# Mutations in a minibinder against an AraC family regulator

A tryptophan on a helix, flanked by leucines and lying near the open edge of a β-strand, was the most distinctive residue of the target site. The target was an AraC family transcriptional regulator from Alphaproteobacteria, possibly a single domain of it, and the binder was a 94-residue miniprotein.

Target sequence: MDRMRSIDRSPRVLIVEDELLVAWHLESLIREQSLEVCGLVPDGDGAVEQAADLDVDLVLMDVRLAGRMDGIEAARRIREQRDTPIIFITAHGDQETRAHISQMVPGAPVLAKPISAHRLRDAIASVLR

Starting binder: MVTKEEILKQVKEAYEKAGEELSELQYNFLKKMVDFAFERVGDDGITLKVDEKVIKKYKKKGYSLAVVLKAYDKNGNLVGVFSFLLDKEFIENQ

This is the structural model for those sequences.
Amino acid sequence: MDRMRSIDRSPRVLIVEDELLVAWHLESLIREQSLEVCGLVPDGDGAVEQAADLDVDLVLMDVRLAGRMDGIEAARRIREQRDTPIIFITAHGDQETRAHISQMVPGAPVLAKPISAHRLRDAIASVLR
Amino acid sequence: MVTKEEILKQVKEAYEKAGEELSELQYNFLKKMVDFAFERVGDDGITLKVDEKVIKKYKKKGYSLAVVLKAYDKNGNLVGVFSFLLDKEFIENQ
Repeated sequence: MDRMRSIDRSPRVLIVEDELLVAWHLESLIREQSLEVCGLVPDGDGAVEQAADLDVDLVLMDVRLAGRMDGIEAARRIREQRDTPIIFITAHGDQETRAHISQMVPGAPVLAKPISAHRLRDAIASVLR
Repeated sequence: MVTKEEILKQVKEAYEKAGEELSELQYNFLKKMVDFAFERVGDDGITLKVDEKVIKKYKKKGYSLAVVLKAYDKNGNLVGVFSFLLDKEFIENQ
């Protein structure tokens, strides 16, 4: 696994979330980790496009999004292009949803809302190491 | 270099051309969205631009405010995207 280097550049995070206050809360938590938020997008099409266009090191992906493409499908498409680390955020972490994520996007951590700083920090460490 | 006031004016004008004046509440959220973006890209040589085409798209879908700001470095490379949507339910609950 290639590890992020902190020499000249903070890791760049794309947040994919259609609810404004949740997106801003996630951004605040990311900044507390000394990471940079390079993008906020509300839908799966935007997530796929910006993960390719922005130099993204980590994606925070809500499972449910505005538009037709959900976060699981968006994450699958992102992984087809690059092995970008993805952490899922979901209001519902039921067994069926987790199984679907595990099948479509293996190895991606899944965090339940509401998001604690501690759990987000641990998940980030697990995927950026 | 584009200022916060120029960005705010561009968004207001795009809504007016689409037949809507922003309410005070919508405008206050617009200011917060613009402040958010400028705080993240206030470094040297970064220029924010409004993507006006998405406003018409999201108005048709019933969102009360839609703003997309793209950030470009001094060489013209896209280095950030900030997309914000407010739906009617969010505004009504404020």

All structures were predicted, and every effect came from comparing computed interfaces, with nothing measured.

In the starting model, binder V81 and S83, on strand 3, paired through backbone hydrogen bonds with the target's strand edge at C38 and L40. Binder F36 and F84 rested against target W24 and L40, while binder R40 and Y58 made polar contacts with target E27 and D43, respectively.

Mutant 1. The mutations were F to M at position 29, in helix 2, and V to L at position 81. F29 had grazed target L20, and V81 had lain against target Q50. The mutant came out behind the starting design in the prediction. L81 kept the same contacts and M29 brushed target L20 and W24, but binder K32 left W24. Either mutation could have been responsible.

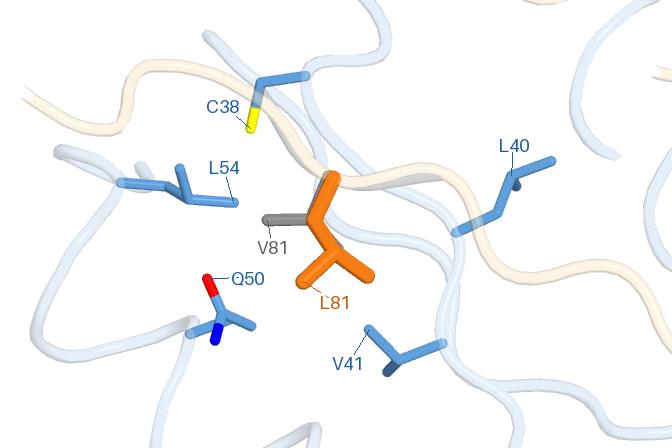
V to L at position 81, with the old side chain gray, the new one orange, and target residues including C38, L40 and Q50 blue. The close-ups each come from a single predicted structure, whose polar contacts are dashed; some don't hold up in repeat predictions, and the text doesn't count them.

Mutant 2. Q to M at position 10, in helix 1, was paired with G to V at position 80, in strand 3. Q10 had made no lasting contact, and G80 had just reached target C38 and L54. Predicted affinity fell sharply. The binder could not be placed reliably, so no contacts explained the loss, although a branched valine may have crowded the strand pairing.

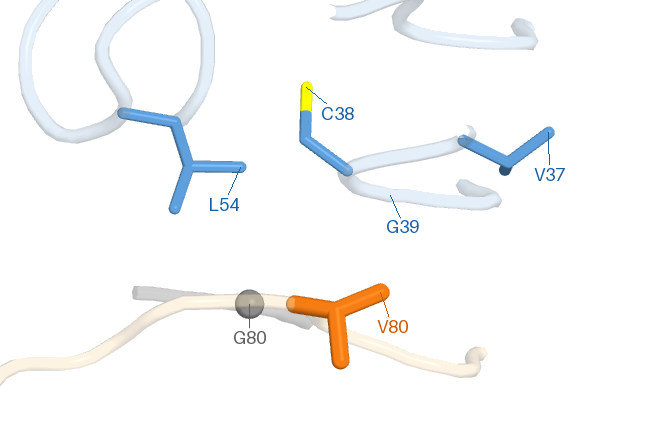
G to V at position 80, with target V37, C38, G39 and L54.

Mutant 3. This combined M to W at position 33, F to Y at position 36 and S to N at position 83. On helix 2, M33 had skimmed target L20 and W24, and F36 had covered target W24, E27 and L40; S83 had met target P42. The calculation strongly disfavored the mutant. No dependable complex emerged, and the three effects could not be separated.

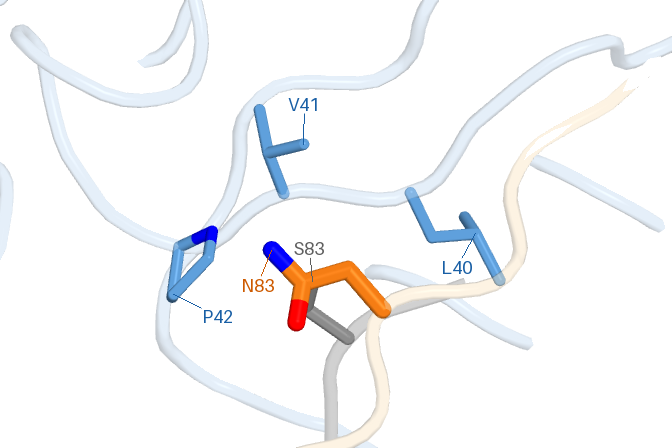
S to N at position 83, with target L40, V41 and P42.

Mutant 4. The sole mutation was G to A at position 80, where glycine had lightly touched target C38 and L54. The modelled interface improved, and this became the running best. A80 sat against target C38, although binder R40 no longer leaned on target R31. The methyl group probably filled a small gap, and alanine may also have steadied the strand.

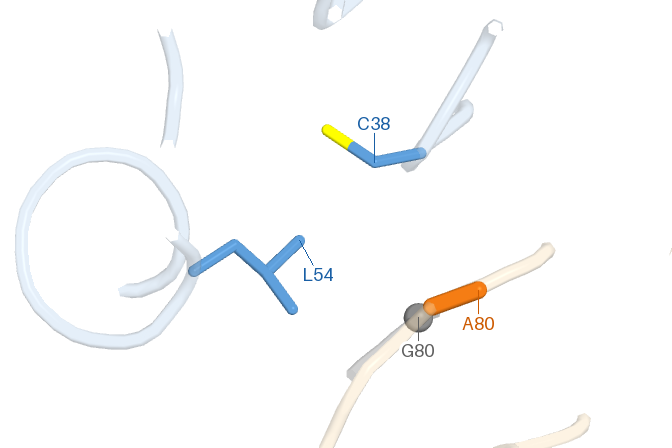
G to A at position 80, with target C38 and L54.

Mutant 5. F to Y at position 36 came with R to K at position 40 and I to F at position 55. F36 had contacted target W24, E27 and L40, R40 had formed a salt bridge with E27, and I55, in helix 3, had had no stable target partner. Together they were predicted to impair binding. Y36 and K40 preserved the old contacts and F55 added none, leaving the loss unexplained.

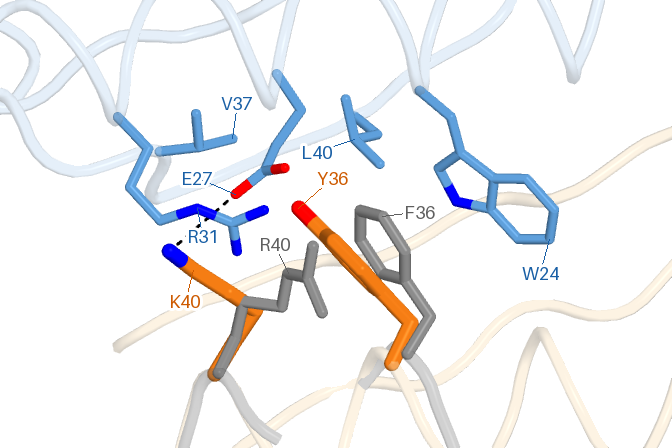
F to Y at position 36 and R to K at position 40, with target W24, E27, R31 and L40.

Mutant 6. The mutations were Y to F at position 63, a loop residue that had grazed target A66, and S to L at position 83, beside target P42. The mutant came out far behind in the prediction, with no reliable binding arrangement. Leucine may have been too bulky for the paired strands, but it was not tested alone.

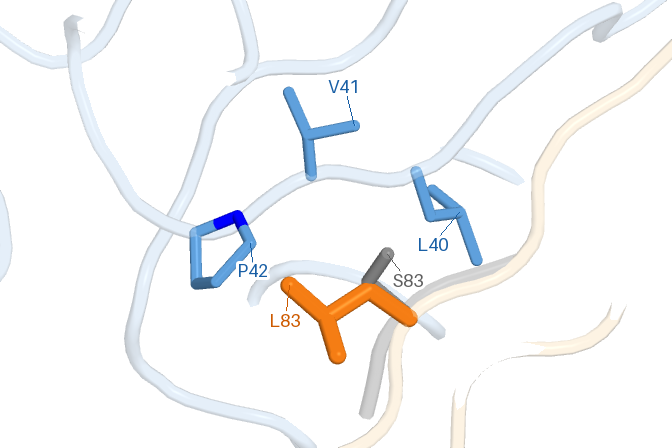
S to L at position 83, with target L40, V41 and P42.

Mutant 7. This carried L to E at position 25, F to Y at position 36 and S to G at position 83. L25 had not engaged the target, F36 had lain on the W24 patch, and S83 had touched target P42. Predicted affinity was essentially unchanged, and the running best was retained. Y36 hydrogen-bonded to target E27, binder K57 bridged to target D45, and G83 kept the backbone pairing. Lost packing at binder A80, F82 and F84 may have offset the gains.

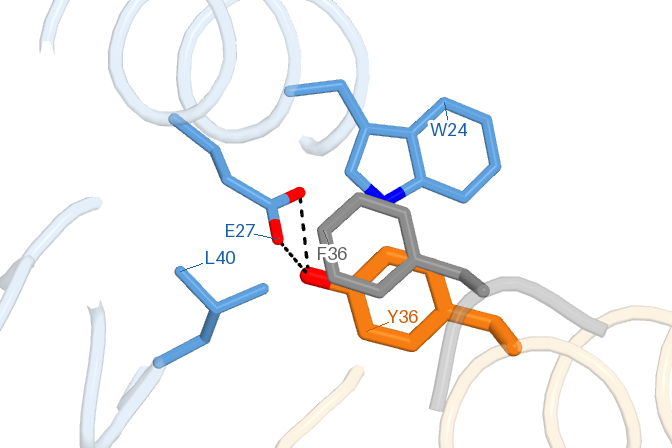
F to Y at position 36, with target W24, E27 and L40.

Mutant 8. L to V at position 86 altered a strand 3 residue that had only brushed target L20. The modelled interface deteriorated. V86 made fuller contact with L20, so the contacts did not account for the result.

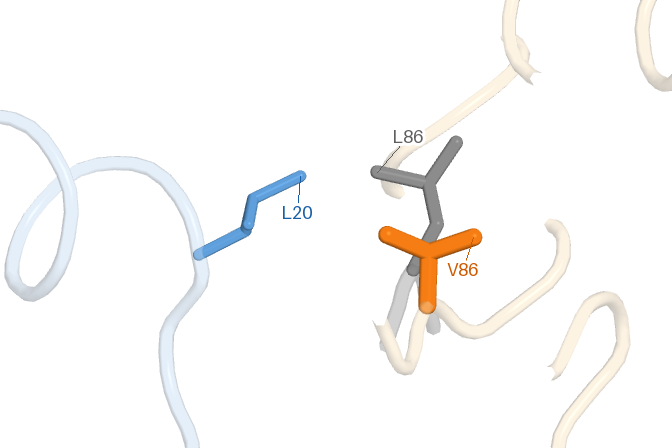
L to V at position 86, with target L20.

Mutant 9. L to A at position 85 was combined with L to V at position 86. L85 had pressed on target P42, and L86 had skimmed target L20. The calculation favored the pair, and both were carried forward. V86 again met L20, while A85 only grazed target D18 and P42. On binder helix 3, Y58 settled onto target P42 and D43, and K61 formed a salt bridge with D43. Comparison with mutant 8 credited the gain to A85, whose smaller side chain probably let that helix approach.

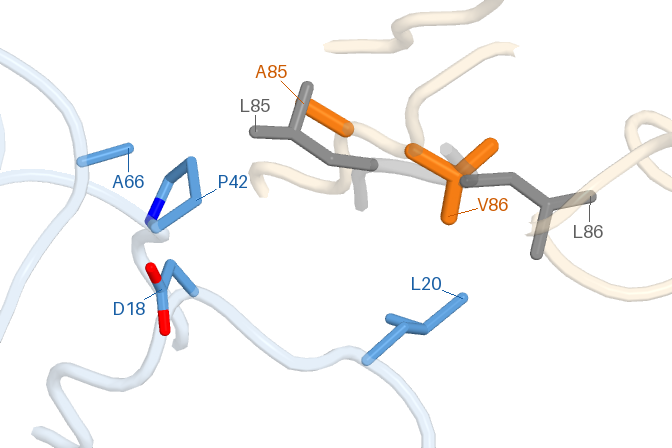
L to A at position 85 and L to V at position 86, with target D18, L20, P42 and A66.

Mutant 10. F to Y at position 36, on the target's W24 patch, accompanied K to R at position 61, where lysine had bridged target D43 and D45. Predicted affinity fell. R61 kept both salt bridges and Y36 hydrogen-bonded to target E27, but binder F82 and F84 lost their packing against target L40 and W24, respectively. As in mutant 7, the added hydroxyl may have disturbed the aromatic cluster.

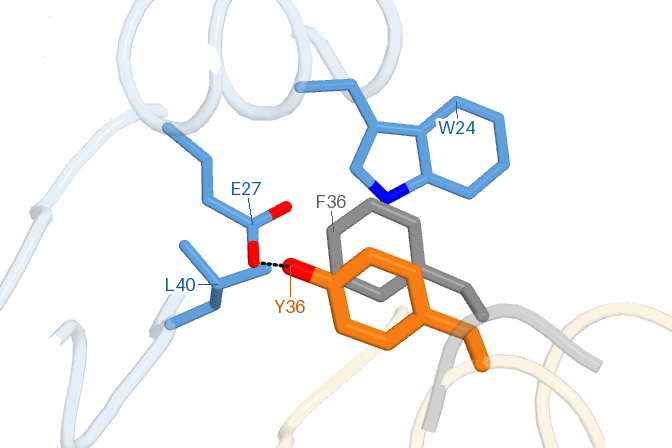
F to Y at position 36, with target W24, E27 and L40.

Mutant 11. Y to H at position 58 replaced a ring that had rested on target P42 and D43 and hydrogen-bonded to D43. The calculation disfavored it. H58 made no lasting contact, and the salt bridges from binder K57 to target D43 and from binder K61 to target D45 disappeared. The longer tyrosine apparently anchored helix 3 at this acidic patch.

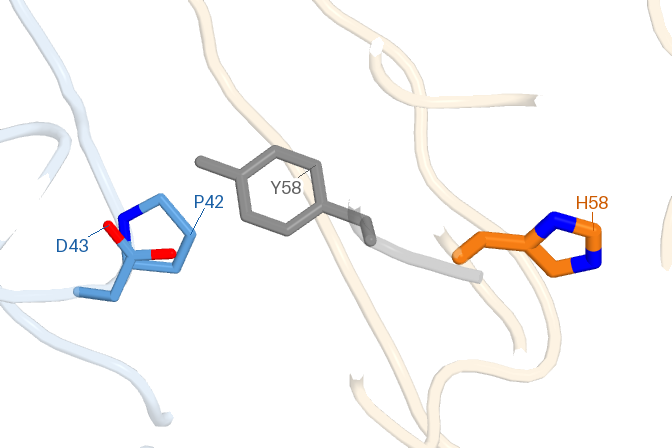
Y to H at position 58, with target P42 and D43.

Mutant 12. F to Y at position 36 was joined by A to P at position 85. F36 had covered target W24, E27 and L40, and A85 had just reached target D18 and P42. The modelled interface deteriorated greatly. P85 lay against P42 and Y36 bonded to E27, while binder F82, S83 and F84 each lost packing. Proline restricts the backbone and lacks an amide hydrogen, so it plausibly distorted strand 3, though its effect was not isolated.

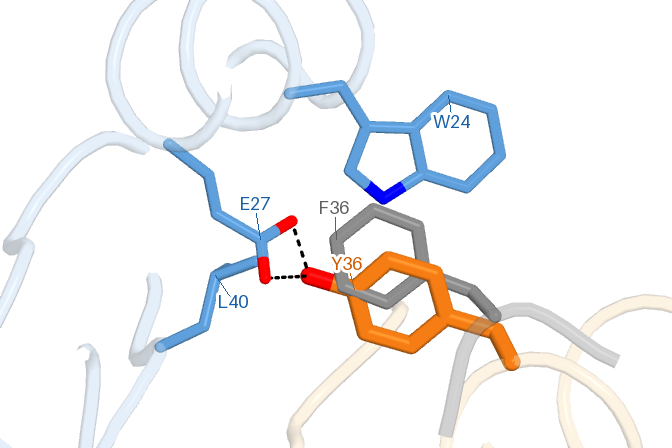
F to Y at position 36, with target W24, E27 and L40.

Mutant 13. A to G at position 80 removed the methyl group that had sat against target C38. This was predicted to impair binding severely. G80 made only glancing contact with target C38 and L54. Together with mutants 2 and 4, this suggested a space that alanine filled and valine perhaps overfilled.

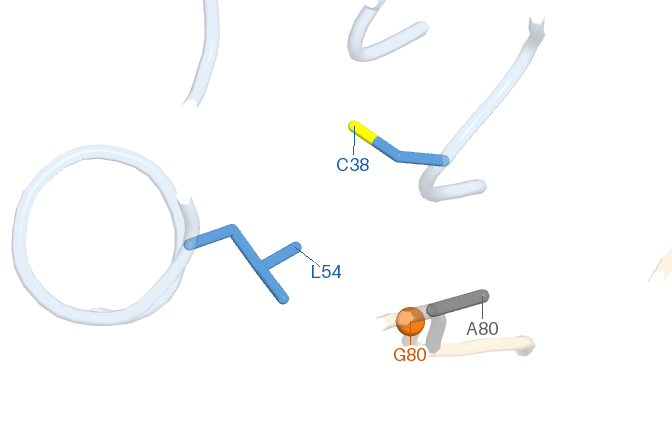
A to G at position 80, with target C38 and L54.

Mutant 14. The mutations were F to V at position 36, V to Y at position 81 and S to I at position 83. On the target, F36 had touched W24, E27 and L40, V81 had touched Q50 and L54, and S83 had touched V41. Predicted affinity dropped steeply. The backbone pairing survived and I83 reached target P42, but V36 retained only W24 and Y81 lost L54. Reduced hydrophobic coverage was a likely contributor.

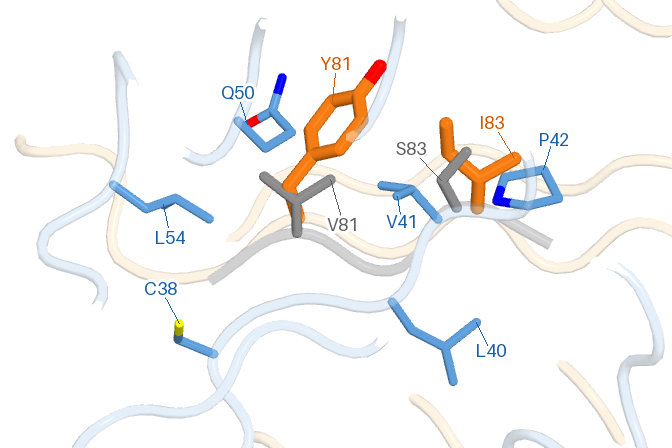
V to Y at position 81 and S to I at position 83, with target C38, L40, V41, P42, Q50 and L54.

Mutant 15. This combined F to M at position 36, L to F at position 78 and F to W at position 82. F36 had spanned target W24, E27 and L40, loop residue L78 had met target L54, and F82 had met L40. The calculation strongly disfavored the set. F78 added target Q50 and D53, and W82 stayed on L40, but M36 held only W24, and binder F84 and V86 lost target W24 and L20, respectively. Gains at the rim seemingly could not make up for these central losses.

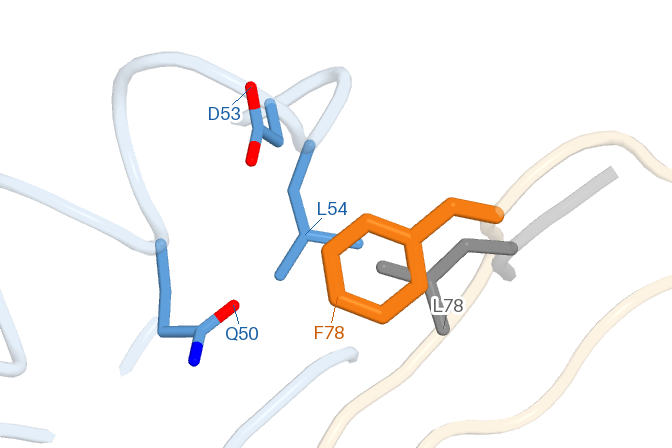
L to F at position 78, with target Q50, D53 and L54.

Mutant 16. The mutations were A to E at position 18 in helix 1, A to V at position 37 in helix 2, and N to K at position 77 in a loop. None of the old residues had consistently touched the target. The mutant came out ahead in the prediction and became the running best. K77 formed a salt bridge with target D55, and binder R40 lay more closely against target E27, while E18 and V37 stayed off the interface. The new charge pair was the simplest explanation, although indirect effects of the other mutations remained possible.

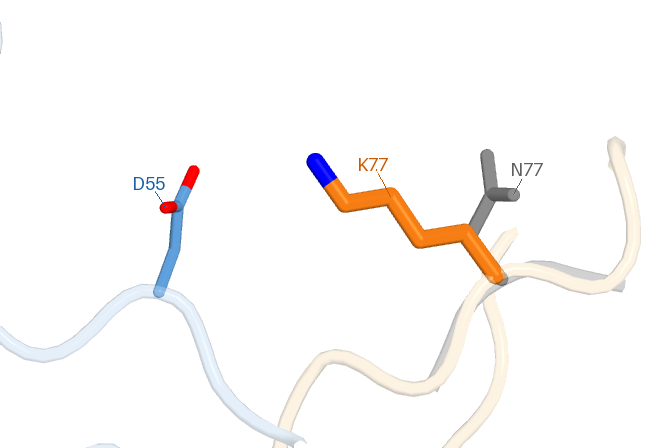
N to K at position 77, with target D55.

Mutant 16 was the best design overall and came out far ahead of the start in the prediction. It carried the new residues E18, V37, K77, A80, A85 and V86.

Final binder: MVTKEEILKQVKEAYEKEGEELSELQYNFLKKMVDFVFERVGDDGITLKVDEKVIKKYKKKGYSLAVVLKAYDKNGKLVAVFSFAVDKEFIENQ

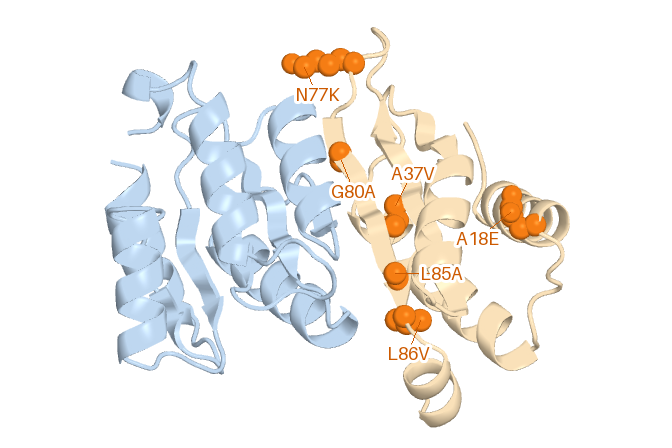
The final complex, with the target pale blue, the binder pale orange and the side chains that differ from the start as orange spheres.

The predictions favored a binder whose strand 3 paired with target C38 and L40 through V81 and S83, with small side chains nearby: alanine at position 80 against target C38, and alanine at position 85 near target P42. Binder F36, F82 and F84, supported by F29, V86 and F90, covered the target's hydrophobic patch of L20, L21, W24 and L40. Around this core, the favored design held Y58 on target P42 and D43, L78 on target L54, and the basic residues R40, K57, K61 and K77 opposite the target's acidic E27, D43, D45 and D55.

The calculation disfavored glycine at position 80, histidine at 58, and valine at 86 while leucine remained at 85. It also argued against valine at 80, proline at 85, larger residues at 81 and 83, and non-aromatic residues at 36, although these were tested only alongside other mutations. No mutant with tyrosine at position 36 came out ahead.